# Mutating a minibinder against a bacterial ABM domain-containing protein

Target sequence: MTITKRVTFIAKEGDEAKMKELLTAMVIPSKAEDGCILYDIYQYENNPRKFMAVETWRDEVALDGHKASAHYAVYKSSYEPFCDSKYSDELEILG

Starting binder: GNKVSKEEQIESVEIMIRILKSIIKYKIEKLENSKGGDSEELIEEIIEDIEILIELEVQLLILLAQKYQ

Every structure here is computed, and every binding outcome is inferred from those structures rather than measured.

## The central helical contacts

Problem: Is a binder with I to H at position 19 and I to W at position 52 likely to gain or lose affinity relative to the parent sequence, the best design so far?

Solution: It is predicted to lose affinity. In the parent, I19 on the first helix rests against target E21 and L22, and I52 on the second meets target A73. The mutant cannot be placed reliably, and this pair alone cannot show which mutation is responsible.

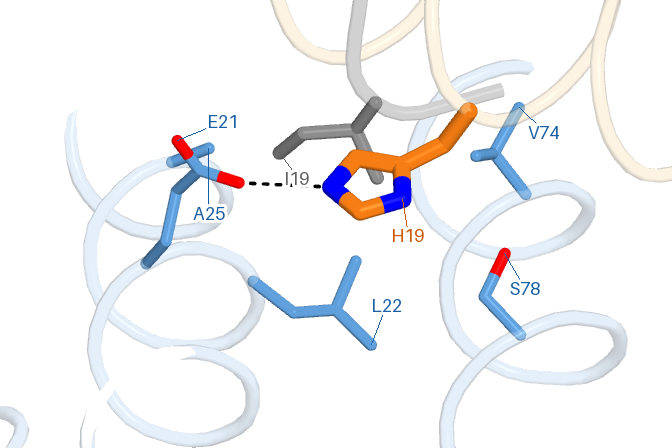
I to H at position 19 near target E21 and L22, with the old side chain gray, the new one orange and target residues blue. Only one of the repeated predictions is pictured each time, with dashes for its possible hydrogen bonds; the text follows the consensus of the predictions, so the two can differ.

Problem: Does I to L at position 19 favour binding or disfavour it?

Solution: Neither, the prediction suggests. L19 keeps target E21 but loses L22, while binder V4 leaves target I28 and binder R18 loses its salt bridge to E21. Leucine matches isoleucine in size and hydrophobicity, which may be enough.

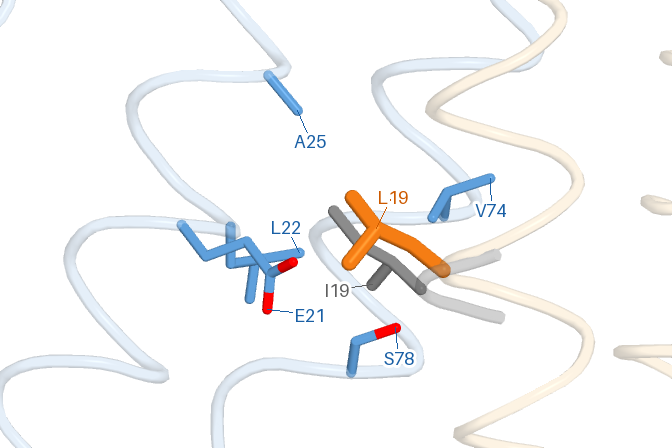
I to L at position 19, beside target E21 and L22.

Problem: What does I to H at position 19 do to the interaction on its own?

Solution: It loosens the modelled interaction, even with I52 intact. No dependable bound structure emerges. A polar ring is probably a poor substitute for the hydrocarbon that lies against target E21 and L22.

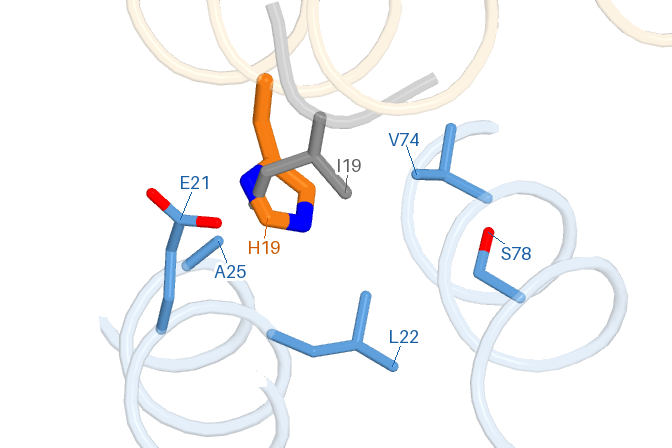
I to H at position 19, beside target E21 and L22.

Problem: Does I to V at position 19 reduce the binder's hold?

Solution: Yes, the predicted hold is reduced. The binding geometry becomes uncertain, but valine is one carbon smaller than isoleucine or leucine and plausibly falls short of target E21 and L22.

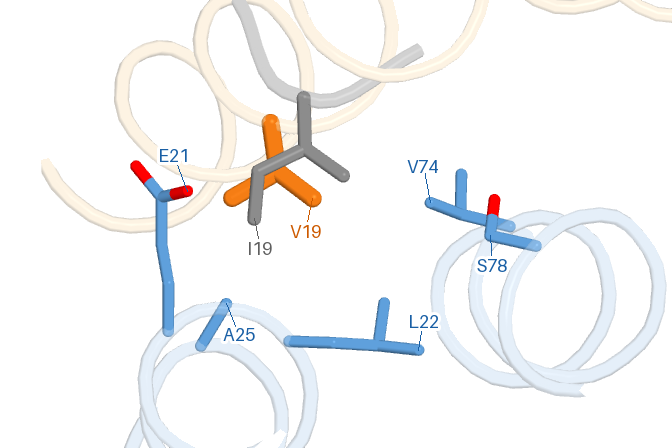
I to V at position 19, beside target E21 and L22.

## Around the rim

Problem: Is L to G at position 56 likely to gain or lose affinity?

Solution: Likely neither; predicted affinity holds. Leucine and glycine alike only graze target A70 and V74 from the second helix, so the side chain may contribute little. Elsewhere, binder Q9 gains target I28 and A32, binder S12 shifts from I28 to A25, and binder K27 loses its hydrogen bonds to target S77.

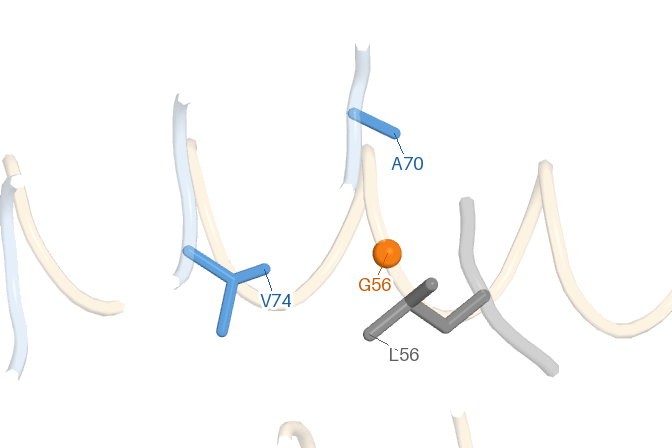
L to G at position 56, with target A70 and V74.

Problem: Do E to W at position 8 and S to V at position 12 favour binding or disfavour it?

Solution: They strongly disfavour it in the prediction. Early in the parent's first helix, E8 brushes target I28 and S12 sits against it. The mutant has no trustworthy placement. Both new side chains are larger and may crowd this patch, but their effects cannot be separated.

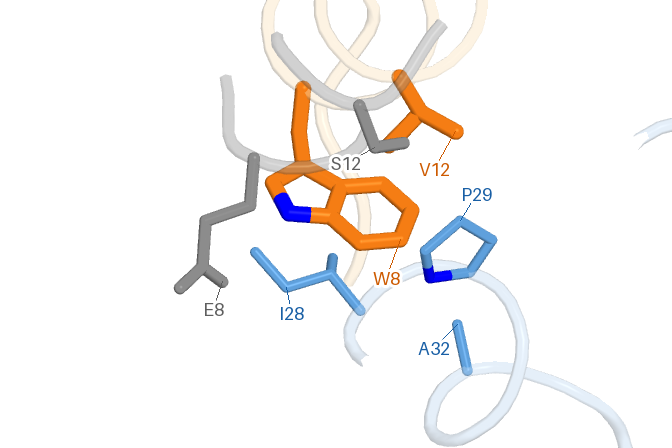
E to W at position 8 and S to V at position 12, near target I28, P29 and A32.

Problem: Say what R to W at position 18 and I to L at position 23 do to the interaction.

Solution: Together they loosen the computed interaction. The parent's R18 forms a salt bridge with target E21, and its I23 lies against target S78 and F82. Tryptophan adds bulk and removes a charge, while leucine moves a branch; without a reliable complex, either could be the cause.

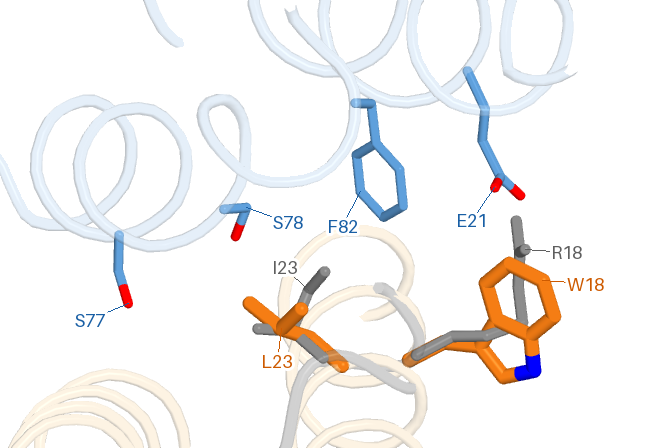
R to W at position 18 and I to L at position 23, with target E21, S78 and F82.

Problem: May I ask whether R to E at position 18 reduces the hold?

Solution: No, the predicted hold is about the same. E18 gives up the salt bridge to target E21 and finds no lasting partner. Binder N2 also loses its hydrogen bond to the backbone of target C36, and binder V4 leaves target I28. The bridge seems dispensable, as solvent-exposed ion pairs often are.

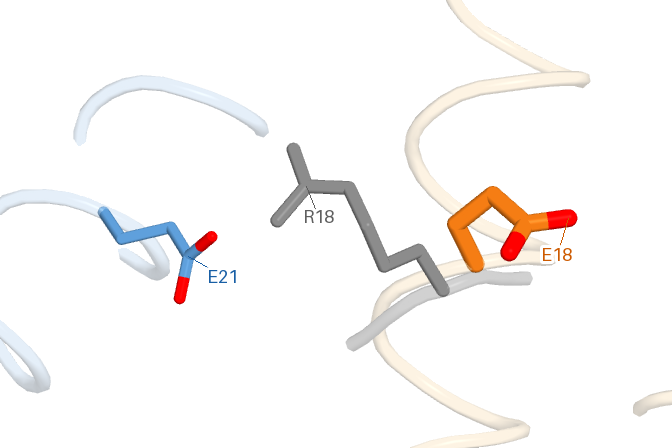
R to E at position 18, with target E21.

Problem: Should V to L at position 4 with Y to V at position 26 gain or lose affinity?

Solution: The mutant is expected to lose affinity. In the opening loop, L4 retains valine's contacts with target I28 and A32, but V26 no longer reaches target P81. Binder L20 gains target V74, while binder N2 and S12 lose C36 and I28 respectively. Aromatic rings sit well against proline, so losing tyrosine is a plausible cause, though it is not isolated.

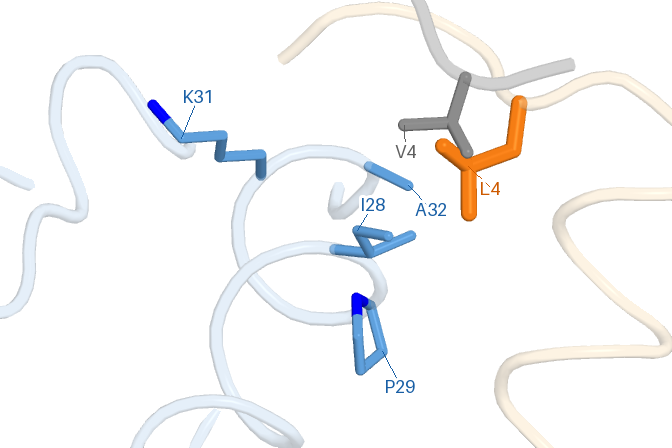
V to L at position 4, near target I28 and A32.

## Around target S77

Problem: Does K to H at position 27 favour binding or disfavour it?

Solution: It disfavours modelled binding. Binder K27 hydrogen-bonds to both the side chain and backbone of target S77, whereas the shorter H27 only skims it. Binder I19 also loses target E21, while binder Q9 and L20 gain A32 and V74. The lost bonds may matter, but they also vanish without penalty in the position 56 mutant, so the explanation is incomplete.

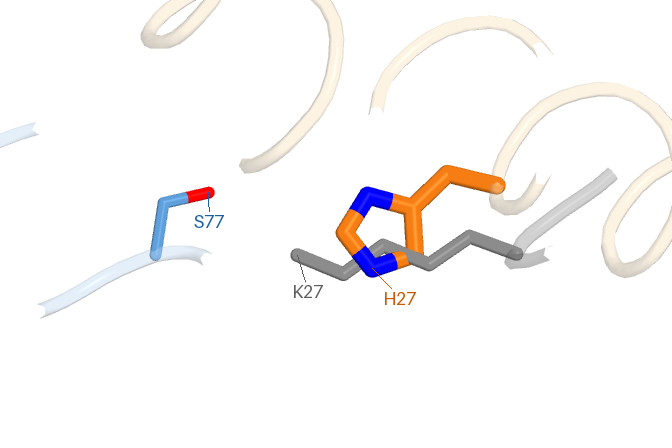
K to H at position 27, with target S77.

Problem: What does D to E at position 49 do to the interaction?

Solution: It loosens the predicted interaction. Binder D49 hydrogen-bonds to target S77 from the second helix, and the mutant has no convincing bound arrangement. The charge is unchanged, so the extra carbon probably misplaces the carboxylate.

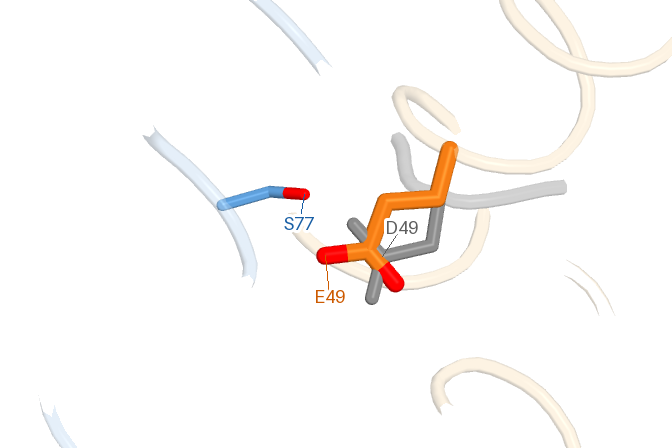
D to E at position 49, with target S77.

## The nonpolar face

Problem: Does M to L at position 16 reduce the binder's hold?

Solution: No, the predicted hold becomes firmer, and this mutant becomes the parent sequence. L16 keeps methionine's contacts with target A25, H71 and V74 but loses M26. Binder L20 gains V74, and binder K27 loses its bond to the backbone of S77. The more compact, less flexible leucine may seat the first helix better.

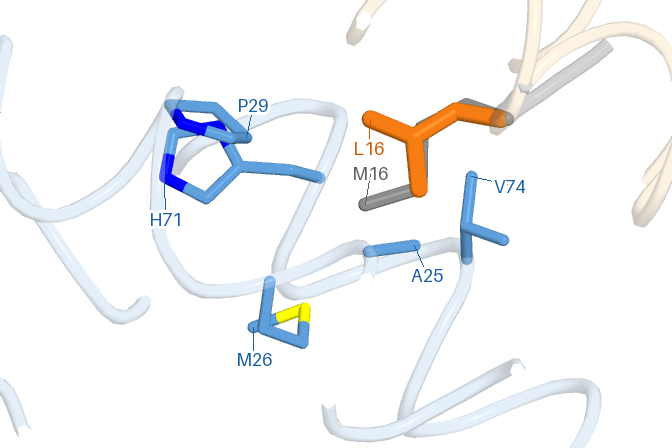
M to L at position 16, among target A25, M26, H71 and V74.

Problem: Is I to M at position 23 likely to gain or lose affinity?

Solution: It is predicted to gain affinity and is carried forward. Binder I23 touches target S78 and F82, while M23 here keeps only S78. A flexible, unbranched chain might fit more comfortably, but the contacts do not explain the gain.

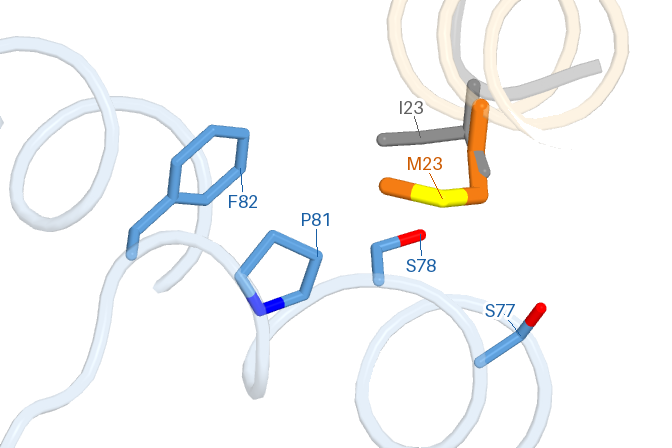
I to M at position 23, near target S78 and F82.

Problem: Does I to V at position 52 favour binding or disfavour it?

Solution: Neither, by prediction, so the parent stays. V52 keeps target A73 and adds A70; binder R18 bridges to target E21 again, and binder N2 leaves target K31. These small alanines seem to accept either branched side chain.

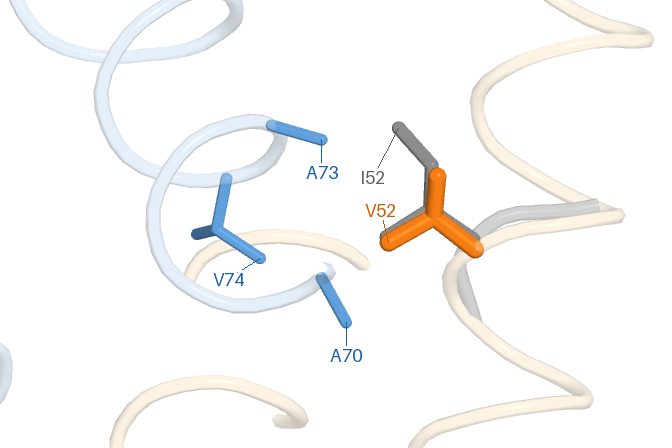
I to V at position 52, with target A70 and A73.

Problem: Say what S to A at position 12 and L to I at position 20 do to the interaction.

Solution: They tighten the modelled interaction, and both enter the parent sequence. Like serine, binder A12 touches target I28 and P29. Binder L20 rests on target V74, whereas I20 lightly brushes V74, S77 and S78. Binder I19 gains V74 as binder N2 loses K31. Alanine favours helices and suits nonpolar neighbours, but neither mutation can take the credit alone.

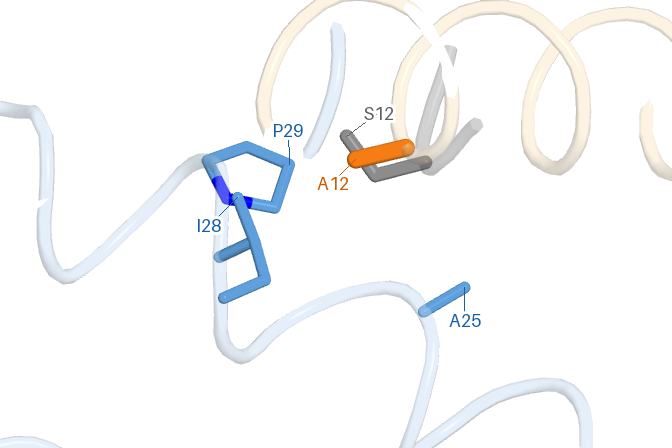
S to A at position 12, with target I28 and P29.

Problem: In this parent, does I to V at position 19 reduce the hold?

Solution: Yes, the predicted hold is reduced again. V19 keeps target V74 but loses E21 and L22, despite a new backbone hydrogen bond between binder G1 and target C36. This supports the inference that valine is too small.

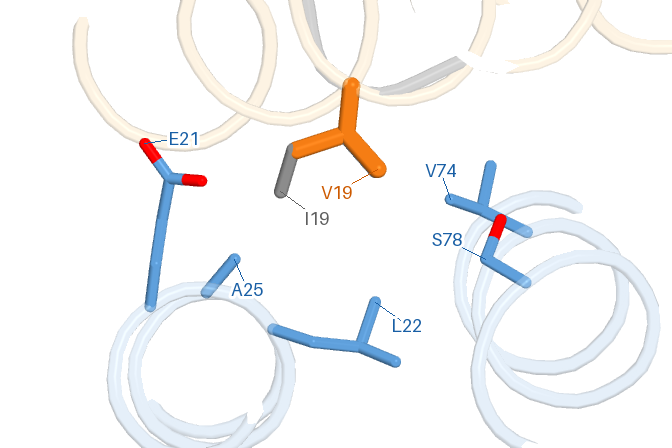
I to V at position 19, with target E21, L22 and V74.

## Along the helices and their connecting loop

Problem: Are E to A at position 11 and Q to E at position 66 likely to gain or lose affinity?

Solution: Likely neither; computed affinity holds and the parent is kept. Neither helical position touches the target consistently, before or after, which probably explains the tolerance. Binder R18 regains its salt bridge to target E21 without evident benefit.

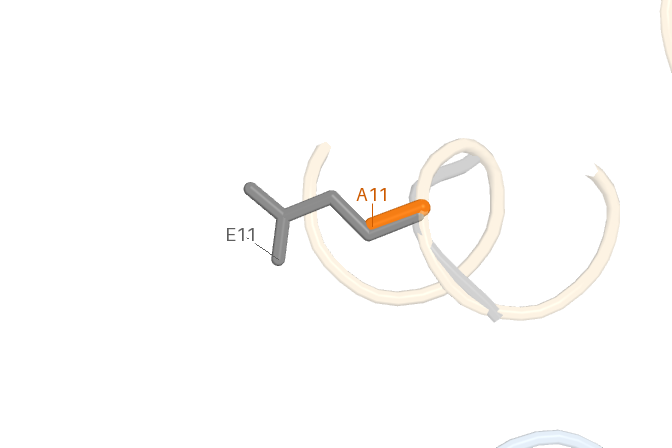
E to A at position 11, with no target residue close enough to draw.

Problem: Does I to R at position 20 favour binding or disfavour it?

Solution: It is predicted to disfavour binding sharply. Binder I20 only just reaches target V74, S77 and S78, yet with arginine the complex cannot be modelled with confidence. A long, charged side chain probably cannot be buried there, so light contact need not mean spare room.

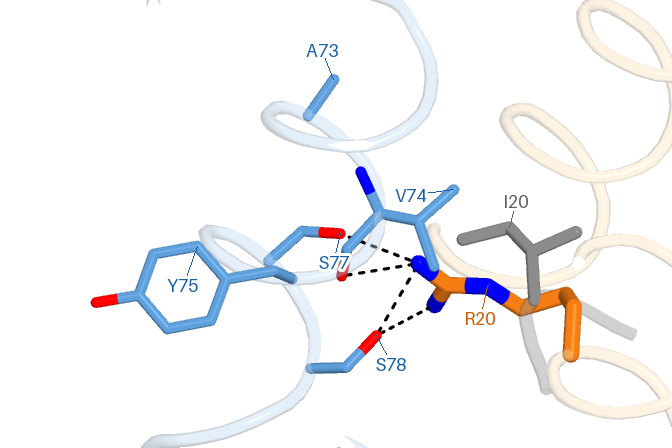
I to R at position 20, near target V74, S77 and S78.

Problem: What does S to A at position 34 do to the interaction?

Solution: Nothing notable; the predicted interaction holds and the parent stays. Neither side chain makes a lasting target contact from this loop between the helices, so removing the hydroxyl presumably costs little.

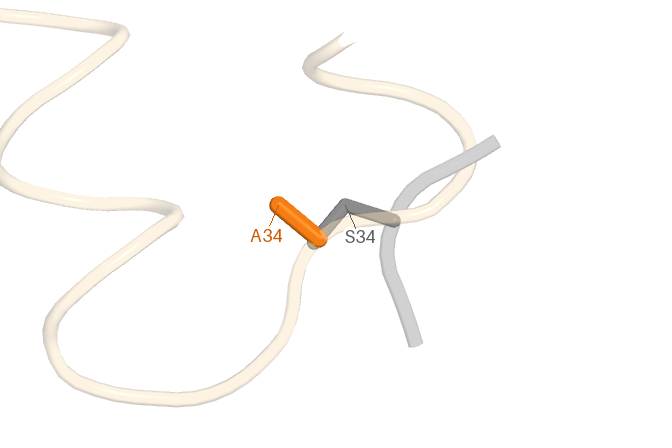
S to A at position 34, with no target residue close enough to draw.

## What the target wants

The best design carries S to A at position 12, M to L at position 16, L to I at position 20 and I to M at position 23. It has a confidently modelled interface and is predicted to bind far better than the start.

Final binder: GNKVSKEEQIEAVEILIRIIKSMIKYKIEKLENSKGGDSEELIEEIIEDIEILIELEVQLLILLAQKYQ

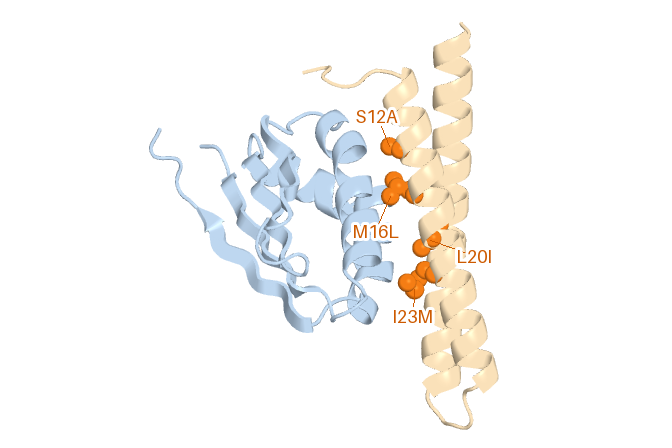
The final complex, with the target pale blue, the binder pale orange and side chains that differ from the start as orange spheres.

The predictions favour a nonpolar stripe along the binder's first helix: small A12 against target I28 and P29, L16 against A25, H71 and V74, isoleucine or leucine at 19 beside E21, an aliphatic residue at 20, and M23, which reaches both S78 and F82 in the final model. Around it, they favour keeping binder Y26 on target P81, K27 and D49 hydrogen-bonded to S77, and isoleucine or valine at 52 against A73. The binder's opening loop adds V4 against target I28, K31 and A32.

Binder positions 11, 34, 56 and 66 appear tolerant, and the salt bridge from 18 appears optional. The predictions argue against histidine or valine at 19, histidine at 27, glutamate at 49, enlarging 8 and 12 together, and arginine at 20.